# Side-chain replacements in a minibinder against a phage tail fibre domain protein

The target is a phage tail fibre protein N-terminal domain-containing protein from Gammaproteobacteria.

Target sequence: MSDVIPANKQFRAKVAAAVAAGTAPPSITHAAWGTNGDPASDDDQALGEEVHRQPVDSATAQDTLLTVLATLQGADVVGYAVREIAIIDSDGDLAGRRAFRPLELEPGTEIETTLTLQF

Starting binder sequence: VFRVIAERSGDVARVRFTNEDDRPFVFPPPGWLMVIDADGDVTPADASEAGELTVPPRSTRLLVFRFEDDITRIRLRDAEGALMRVRIQ

Predicted starting complex, target first:
Amino acid sequence: MSDVIPANKQFRAKVAAAVAAGTAPPSITHAAWGTNGDPASDDDQALGEEVHRQPVDSATAQDTLLTVLATLQGADVVGYAVREIAIIDSDGDLAGRRAFRPLELEPGTEIETTLTLQF
Amino acid sequence: VFRVIAERSGDVARVRFTNEDDRPFVFPPPGWLMVIDADGDVTPADASEAGELTVPPRSTRLLVFRFEDDITRIRLRDAEGALMRVRIQ
């Protein structure tokens, strides 16, 4: 079961500006993982301590929800206890963030996570 | 911190869960444990049909099960729905 969280304020502001100007808003491009376990805030603008970033597996819209799928390979985060994931837009800005319980992954292990943003 | 290591000896898999956190880590039914063969086919492990696995705070648990196919990974689903694919060494 995936959690539904609101898209961050800065991303929603970009969407509103694009609508006003008749232009395209930024797309969702990457997921990033880090070691900051502080609770997620709507005002978050970056990960506290990012250790890895890569393209998302998919981003799918249905109704007012955007579901993002991302997979982390343990080999990319050796030596870290991963505690957060963020969704990054095409400007490199944070669109959403979630903290989770610390995971230390073996190099041959991967974790697939779904993050659903409510607009 | 939570860690999972999977090893095999013959047709027996041994999965060690280490929970160094002060909260339990839970793998709830249904289908929290699957096996993945060399072709990528995913099937339930016999051990997961009965119920959940809870790894208590600051503890280690060992799951041992037999498999019939040449498996390369296991897939675990935790209580938050995250999927972890662990290579069997």

All structures and changes in binding described here are computed predictions, unconfirmed by measurement.

## 1. F2L+E80Q

F2L+E80Q gives a large predicted loss against the starting baseline. Binder Phe2, in the first strand, pairs its backbone with target Pro102 and Glu104 and rests against Leu103, while the binder's loop residue Glu80 only grazes the surface. The variant cannot be placed reliably, so neither replacement can be singled out.

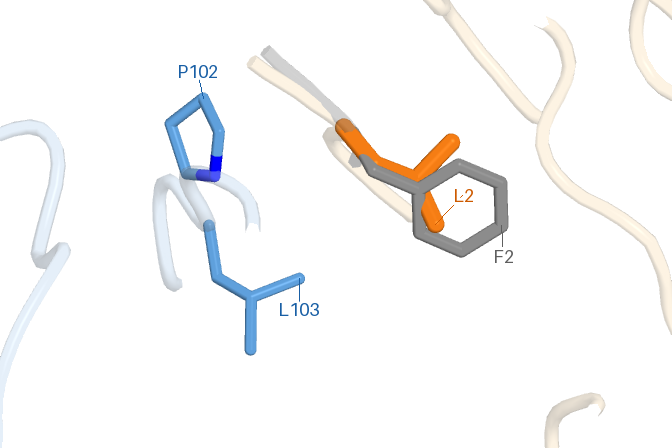
F2L near target Pro102 and Leu103, with the old side chain gray, the new one orange and target residues blue. Only one of the repeated predictions is pictured each time, with dashes for its possible hydrogen bonds; the text goes by what most predictions agree on, which may be fewer bonds.

## 2. R85T

Predicted affinity is far lower with R85T. Arg85, in the binder's ninth strand, forms salt bridges with target Glu110 and Glu112. No dependable pose emerges, but short, neutral threonine cannot supply that charge pairing, which probably explains the loss.

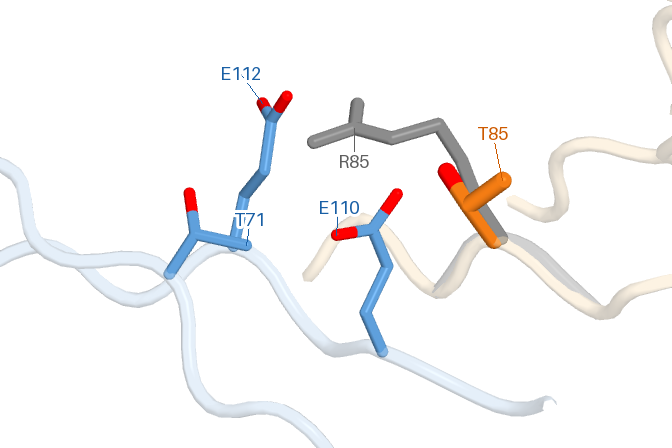
R85T beside target Thr71, Glu110 and Glu112.

## 3. R3M+R87Q

R3M+R87Q comes out far behind in the prediction. In the baseline, binder Arg3 forms a salt bridge with target Glu104, and binder Arg87 lies against target Gly108. Removing positive charge near this acidic stretch may hurt, although the variant's pose is uncertain.

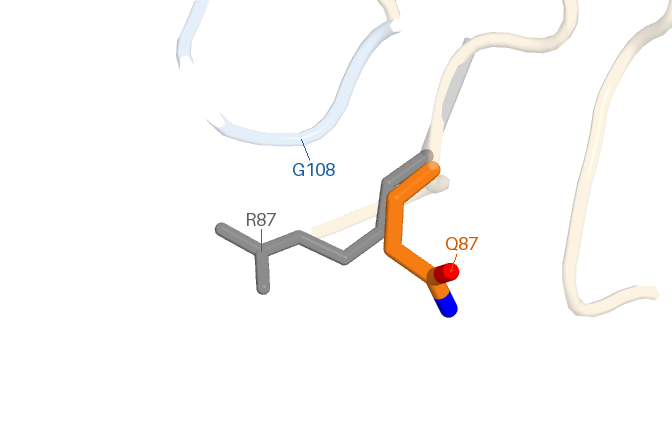
R87Q near target Gly108, with the variant laid onto the baseline's pose.

## 4. P56A+L83I

P56A+L83I is predicted to improve binding and becomes the baseline. Binder loop position 56 makes no lasting target contact with either residue. In the ninth strand, Ile83 keeps the backbone hydrogen bond to target Glu112, and neighbouring Met84 now meets target Ile111. Beta-branched isoleucine favors strands and may steady this one, but its effect is not isolated.

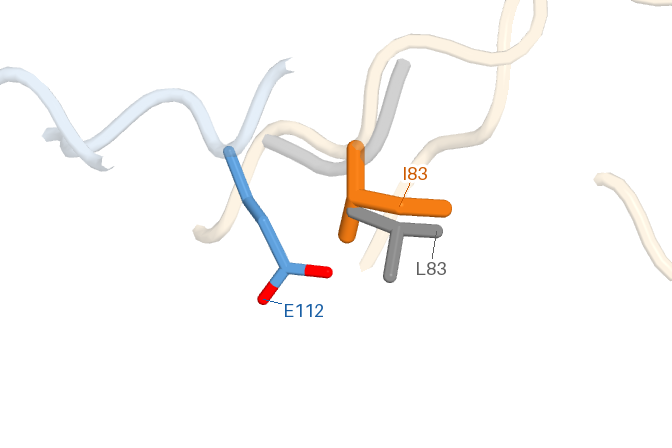
L83I beside target Glu112.

## 5. A82I

A82I brings a predicted gain and is carried forward. Binder Ala82 reaches only target Ile111, whereas isoleucine also reaches Phe100 and Thr113. Nearby, binder Glu80 gains hydrogen bonds with target Arg98 and Arg101 and settles against Phe100. The larger side chain probably fills a hydrophobic patch that alanine leaves partly uncovered.

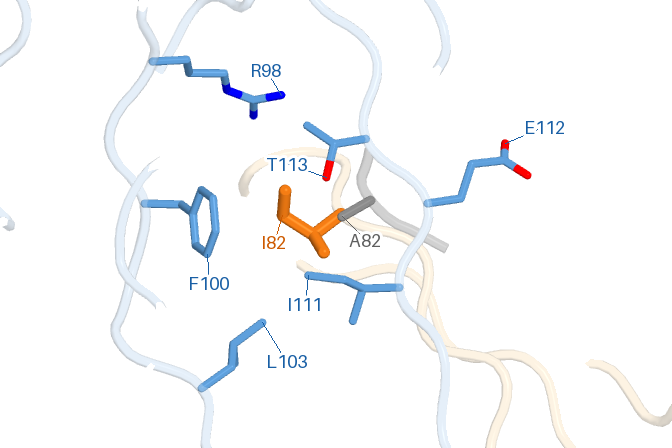
A82I among target Phe100, Ile111, Thr113 and their neighbours.

## 6. V1A

V1A leaves predicted affinity about the same, so the baseline stands. The binder's terminal Val1 sits against target Ala81 and Glu104, which alanine merely brushes, and binder Ile82 loses touch with target Thr113. These contacts appear to contribute little.

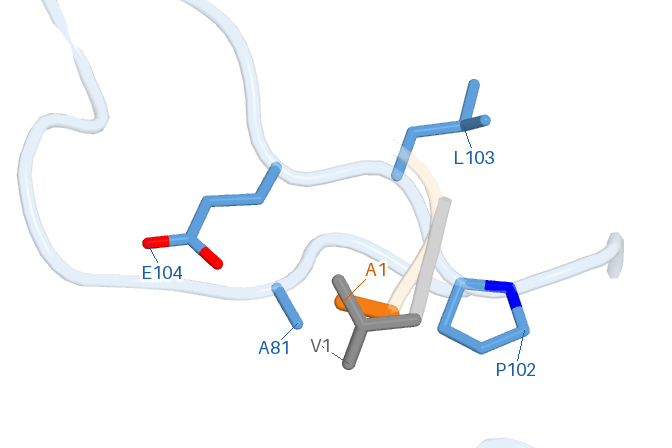
V1A near target Ala81, Pro102 and Glu104.

## 7. R73N+E80N

R73N+E80N is predicted to impair binding. Binder Asn80 keeps the backbone hydrogen bond to target Arg98 but loses glutamate's contacts with Phe100 and Arg101. Binder strand position 73 gives up a faint contact with target Gly108, to which binder Arg87 gains a backbone bond. The looser loop may be responsible, though losing Arg73's charge could also matter.

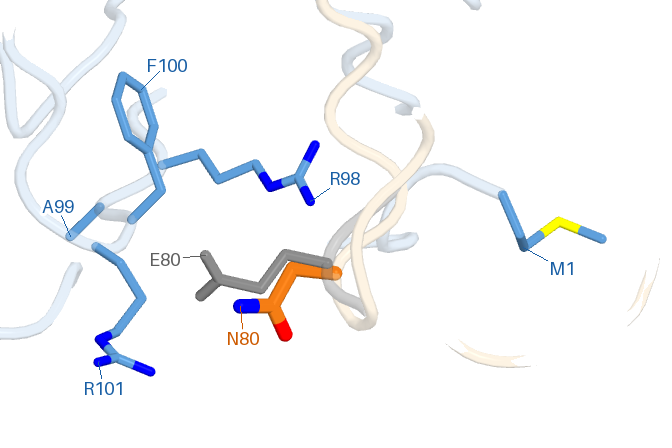
E80N beside target Arg98, Phe100 and Arg101.

## 8. E80L+I83S

A large predicted loss follows E80L+I83S, with no trustworthy pose to inspect. Leucine removes the binder's negative charge near target Arg98 and Arg101, while serine offers less bulk against target Glu112 and favors strands less than isoleucine. Either could contribute.

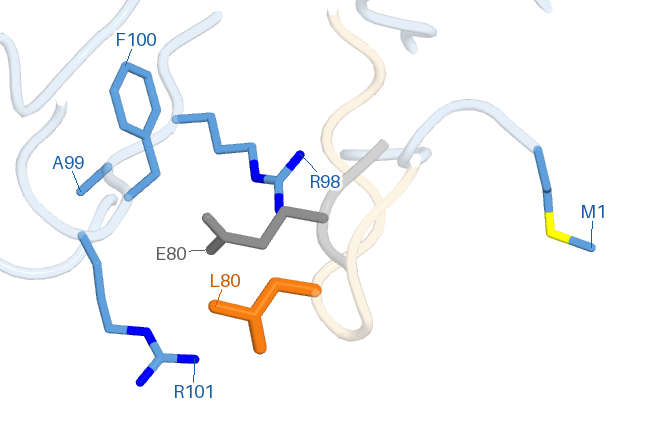
E80L near target Arg98, Phe100 and Arg101.

## 9. F2D

F2D comes out behind in the prediction. Binder Asp2 preserves the backbone pairing and even adds a salt bridge to target Arg101. However, neither it nor binder Phe25 now covers target Leu103, and binder Arg23 loses its hold on target Arg101. The new charge pair apparently cannot repay the lost hydrophobic packing.

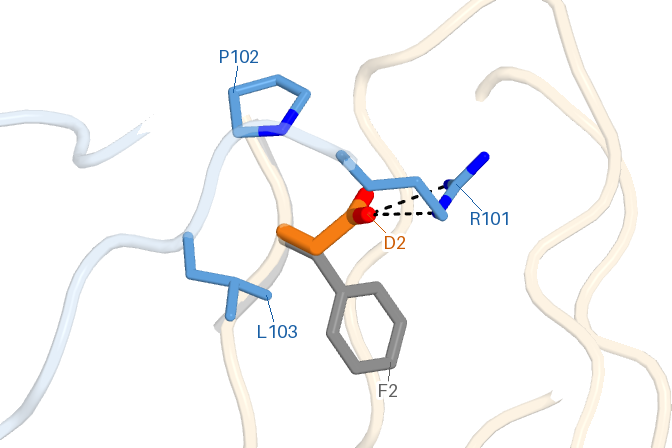
F2D beside target Arg101, Pro102 and Leu103.

## 10. R3K

With R3K, predicted binding is essentially unchanged, and the baseline keeps arginine. Binder Lys3 still lies along target Glu104 but lacks the salt bridge. That bridge seems dispensable, at least while the side chain stays long and positive.

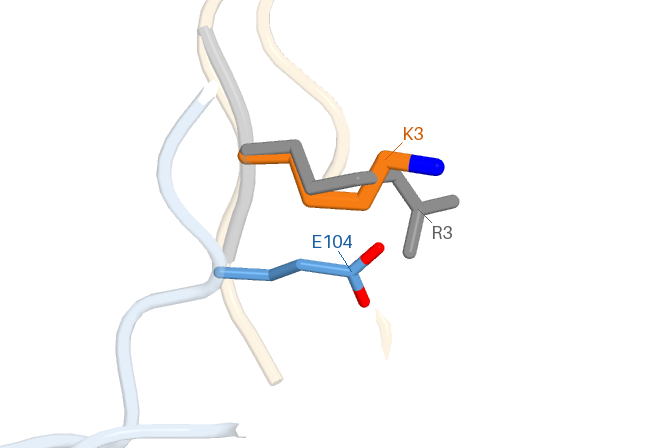
R3K beside target Glu104.

## 11. F2H+R85Y

Predicted affinity is lower for F2H+R85Y. Both binder positions keep their backbone hydrogen bonds, but His2 contacts target Arg101 and Pro102 instead of Leu103, and Tyr85 touches target Glu110 and Glu112 without pairing charges. Binder Asp21 also loses its salt bridge to target Arg101. Backbone pairing seems to need support from suitable side chains.

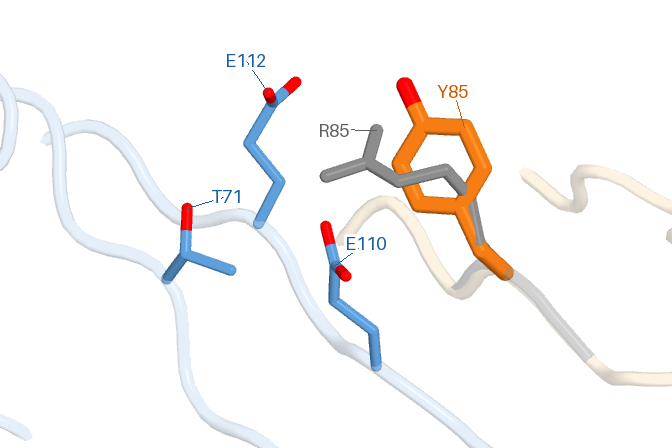
R85Y near target Thr71, Glu110 and Glu112.

## 12. F2L+R23E+F25M

F2L+R23E+F25M falls far behind in the prediction. Binder Leu2 retains phenylalanine's contacts, and Glu23 keeps its loop's backbone bond to target Arg101. In the binder's third strand, Phe25 presses against target Arg101 and Leu103, whereas methionine scarcely reaches Arg101. Losing the broad aromatic surfaces is a plausible cause, but the replacements are not separated here.

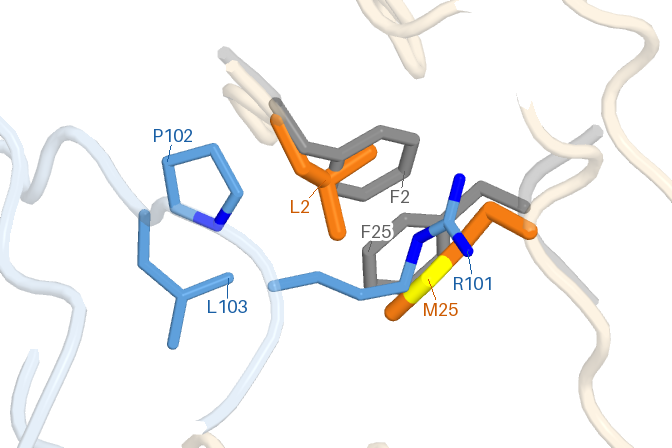
F2L and F25M around target Arg101, Pro102 and Leu103.

## 13. R87N

R87N is level with the baseline in the prediction and is not kept. Binder Asn87 stays against target Gly108 and hydrogen-bonds to its backbone. Binder Arg73 gains a salt bridge to target Glu110, while binder Arg85 loses packing against target Glu112. These shifts may offset one another.

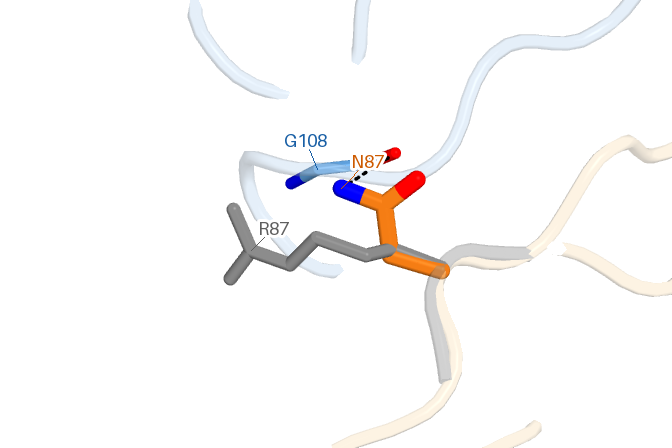
R87N beside target Gly108.

## 14. I83F+R85K

I83F+R85K produces a predicted loss. Binder Lys85 keeps the salt bridges and Phe83 the backbone bond, but neither side chain still fits against target Glu112. Charge pairing alone may be insufficient, even with binder Arg73 now bridging to target Glu110.

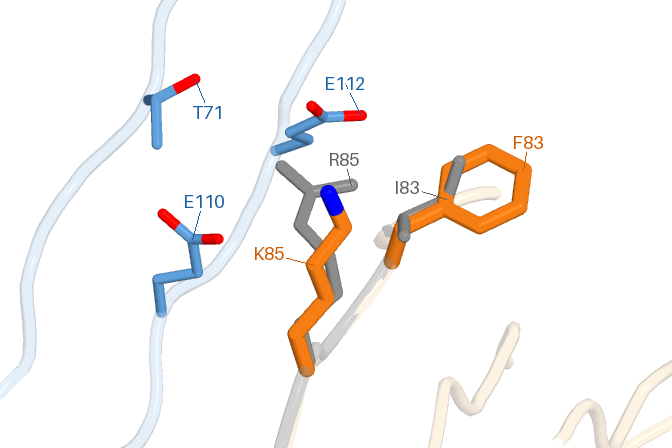
I83F and R85K near target Thr71, Glu110 and Glu112.

## 15. N19A+I83V+V86L

N19A+I83V+V86L is predicted to impair binding greatly. Local contacts hardly explain this: binder Ala19 loses only a marginal contact, Val83 behaves like isoleucine, and Leu86 meets target Thr109 more firmly. Elsewhere, binder Phe25 leaves target Leu103 and binder Glu80 loses contacts with target Phe100 and Arg101, suggesting an indirect change in fit.

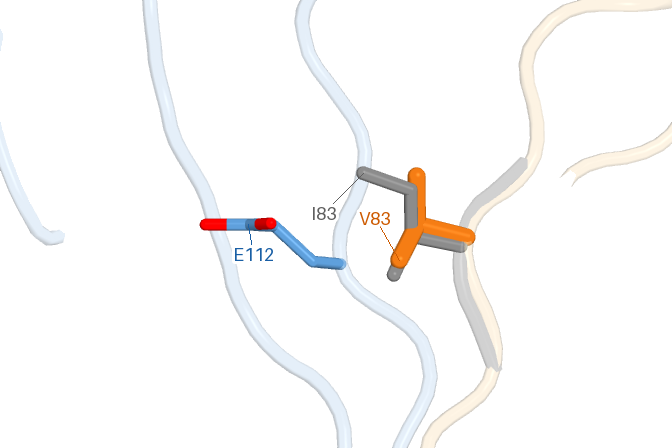
I83V beside target Glu112.

## 16. V1A+R23E+R87P

V1A+R23E+R87P comes out ahead in the prediction and becomes the baseline. Binder Glu23 removes a like-charge pairing with target Arg101 while keeping the backbone bond. Binder Pro87 rests on target Gly108 and Thr109, and binder Arg73 bridges to target Glu110. V1A loosens terminal contacts and is neutral alone, so the other replacements are likelier contributors. Neither is isolated, and R23E also appears in design 12, a large predicted loss.

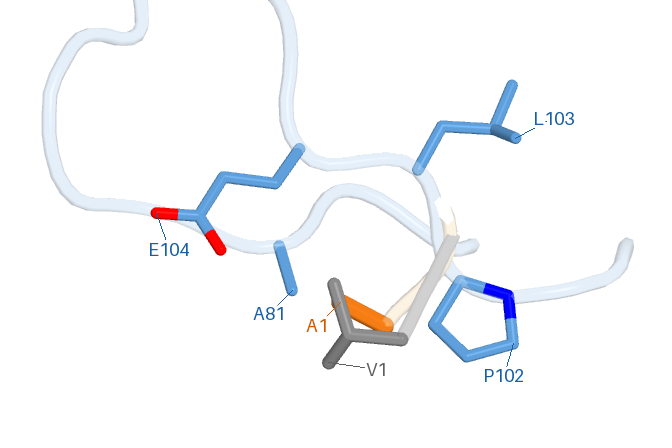
V1A beside target Ala81, Pro102 and Glu104.

## The resulting design

Design 16 is the best overall, with far higher predicted affinity than the start and a confidently modelled interface. It carries V1A+R23E+P56A+A82I+L83I+R87P.

Final binder sequence: AFRVIAERSGDVARVRFTNEDDEPFVFPPPGWLMVIDADGDVTPADASEAGELTVAPRSTRLLVFRFEDDITRIRLRDAEGIIMRVPIQ

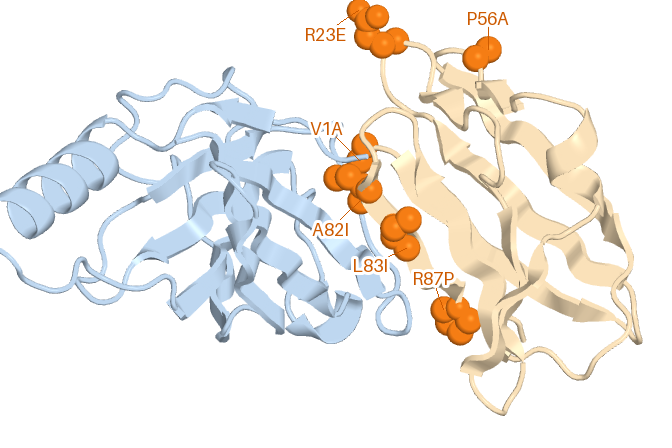
The final complex, with the target pale blue, the binder pale orange and side chains that differ from the start as orange spheres.

## What this target wants from a binder

The predictions favor backbone pairing from binder position 2 to target Pro102 and Glu104, and from binder positions 83 and 85 to target Glu112 and Glu110. Around that framework they favor hydrophobic cover: binder Phe2 and Phe25 over target Leu103, and binder Ile82 against target Phe100 and Ile111. Binder Arg85 supplies a long, positive side chain for the target's Glu110 and Glu112.

On evidence from combined replacements only, they also favor binder Ile83, Glu80 and Glu23 near target Arg101, and binder Pro87 beside target Gly108. Binder positions 1, 3 and 87 tolerate some change.

The predictions argue against polar residues at binder position 2, neutral ones at 85, and giving up both aromatic rings over target Leu103. An added salt bridge is no assurance of a predicted gain when packing is lost with it.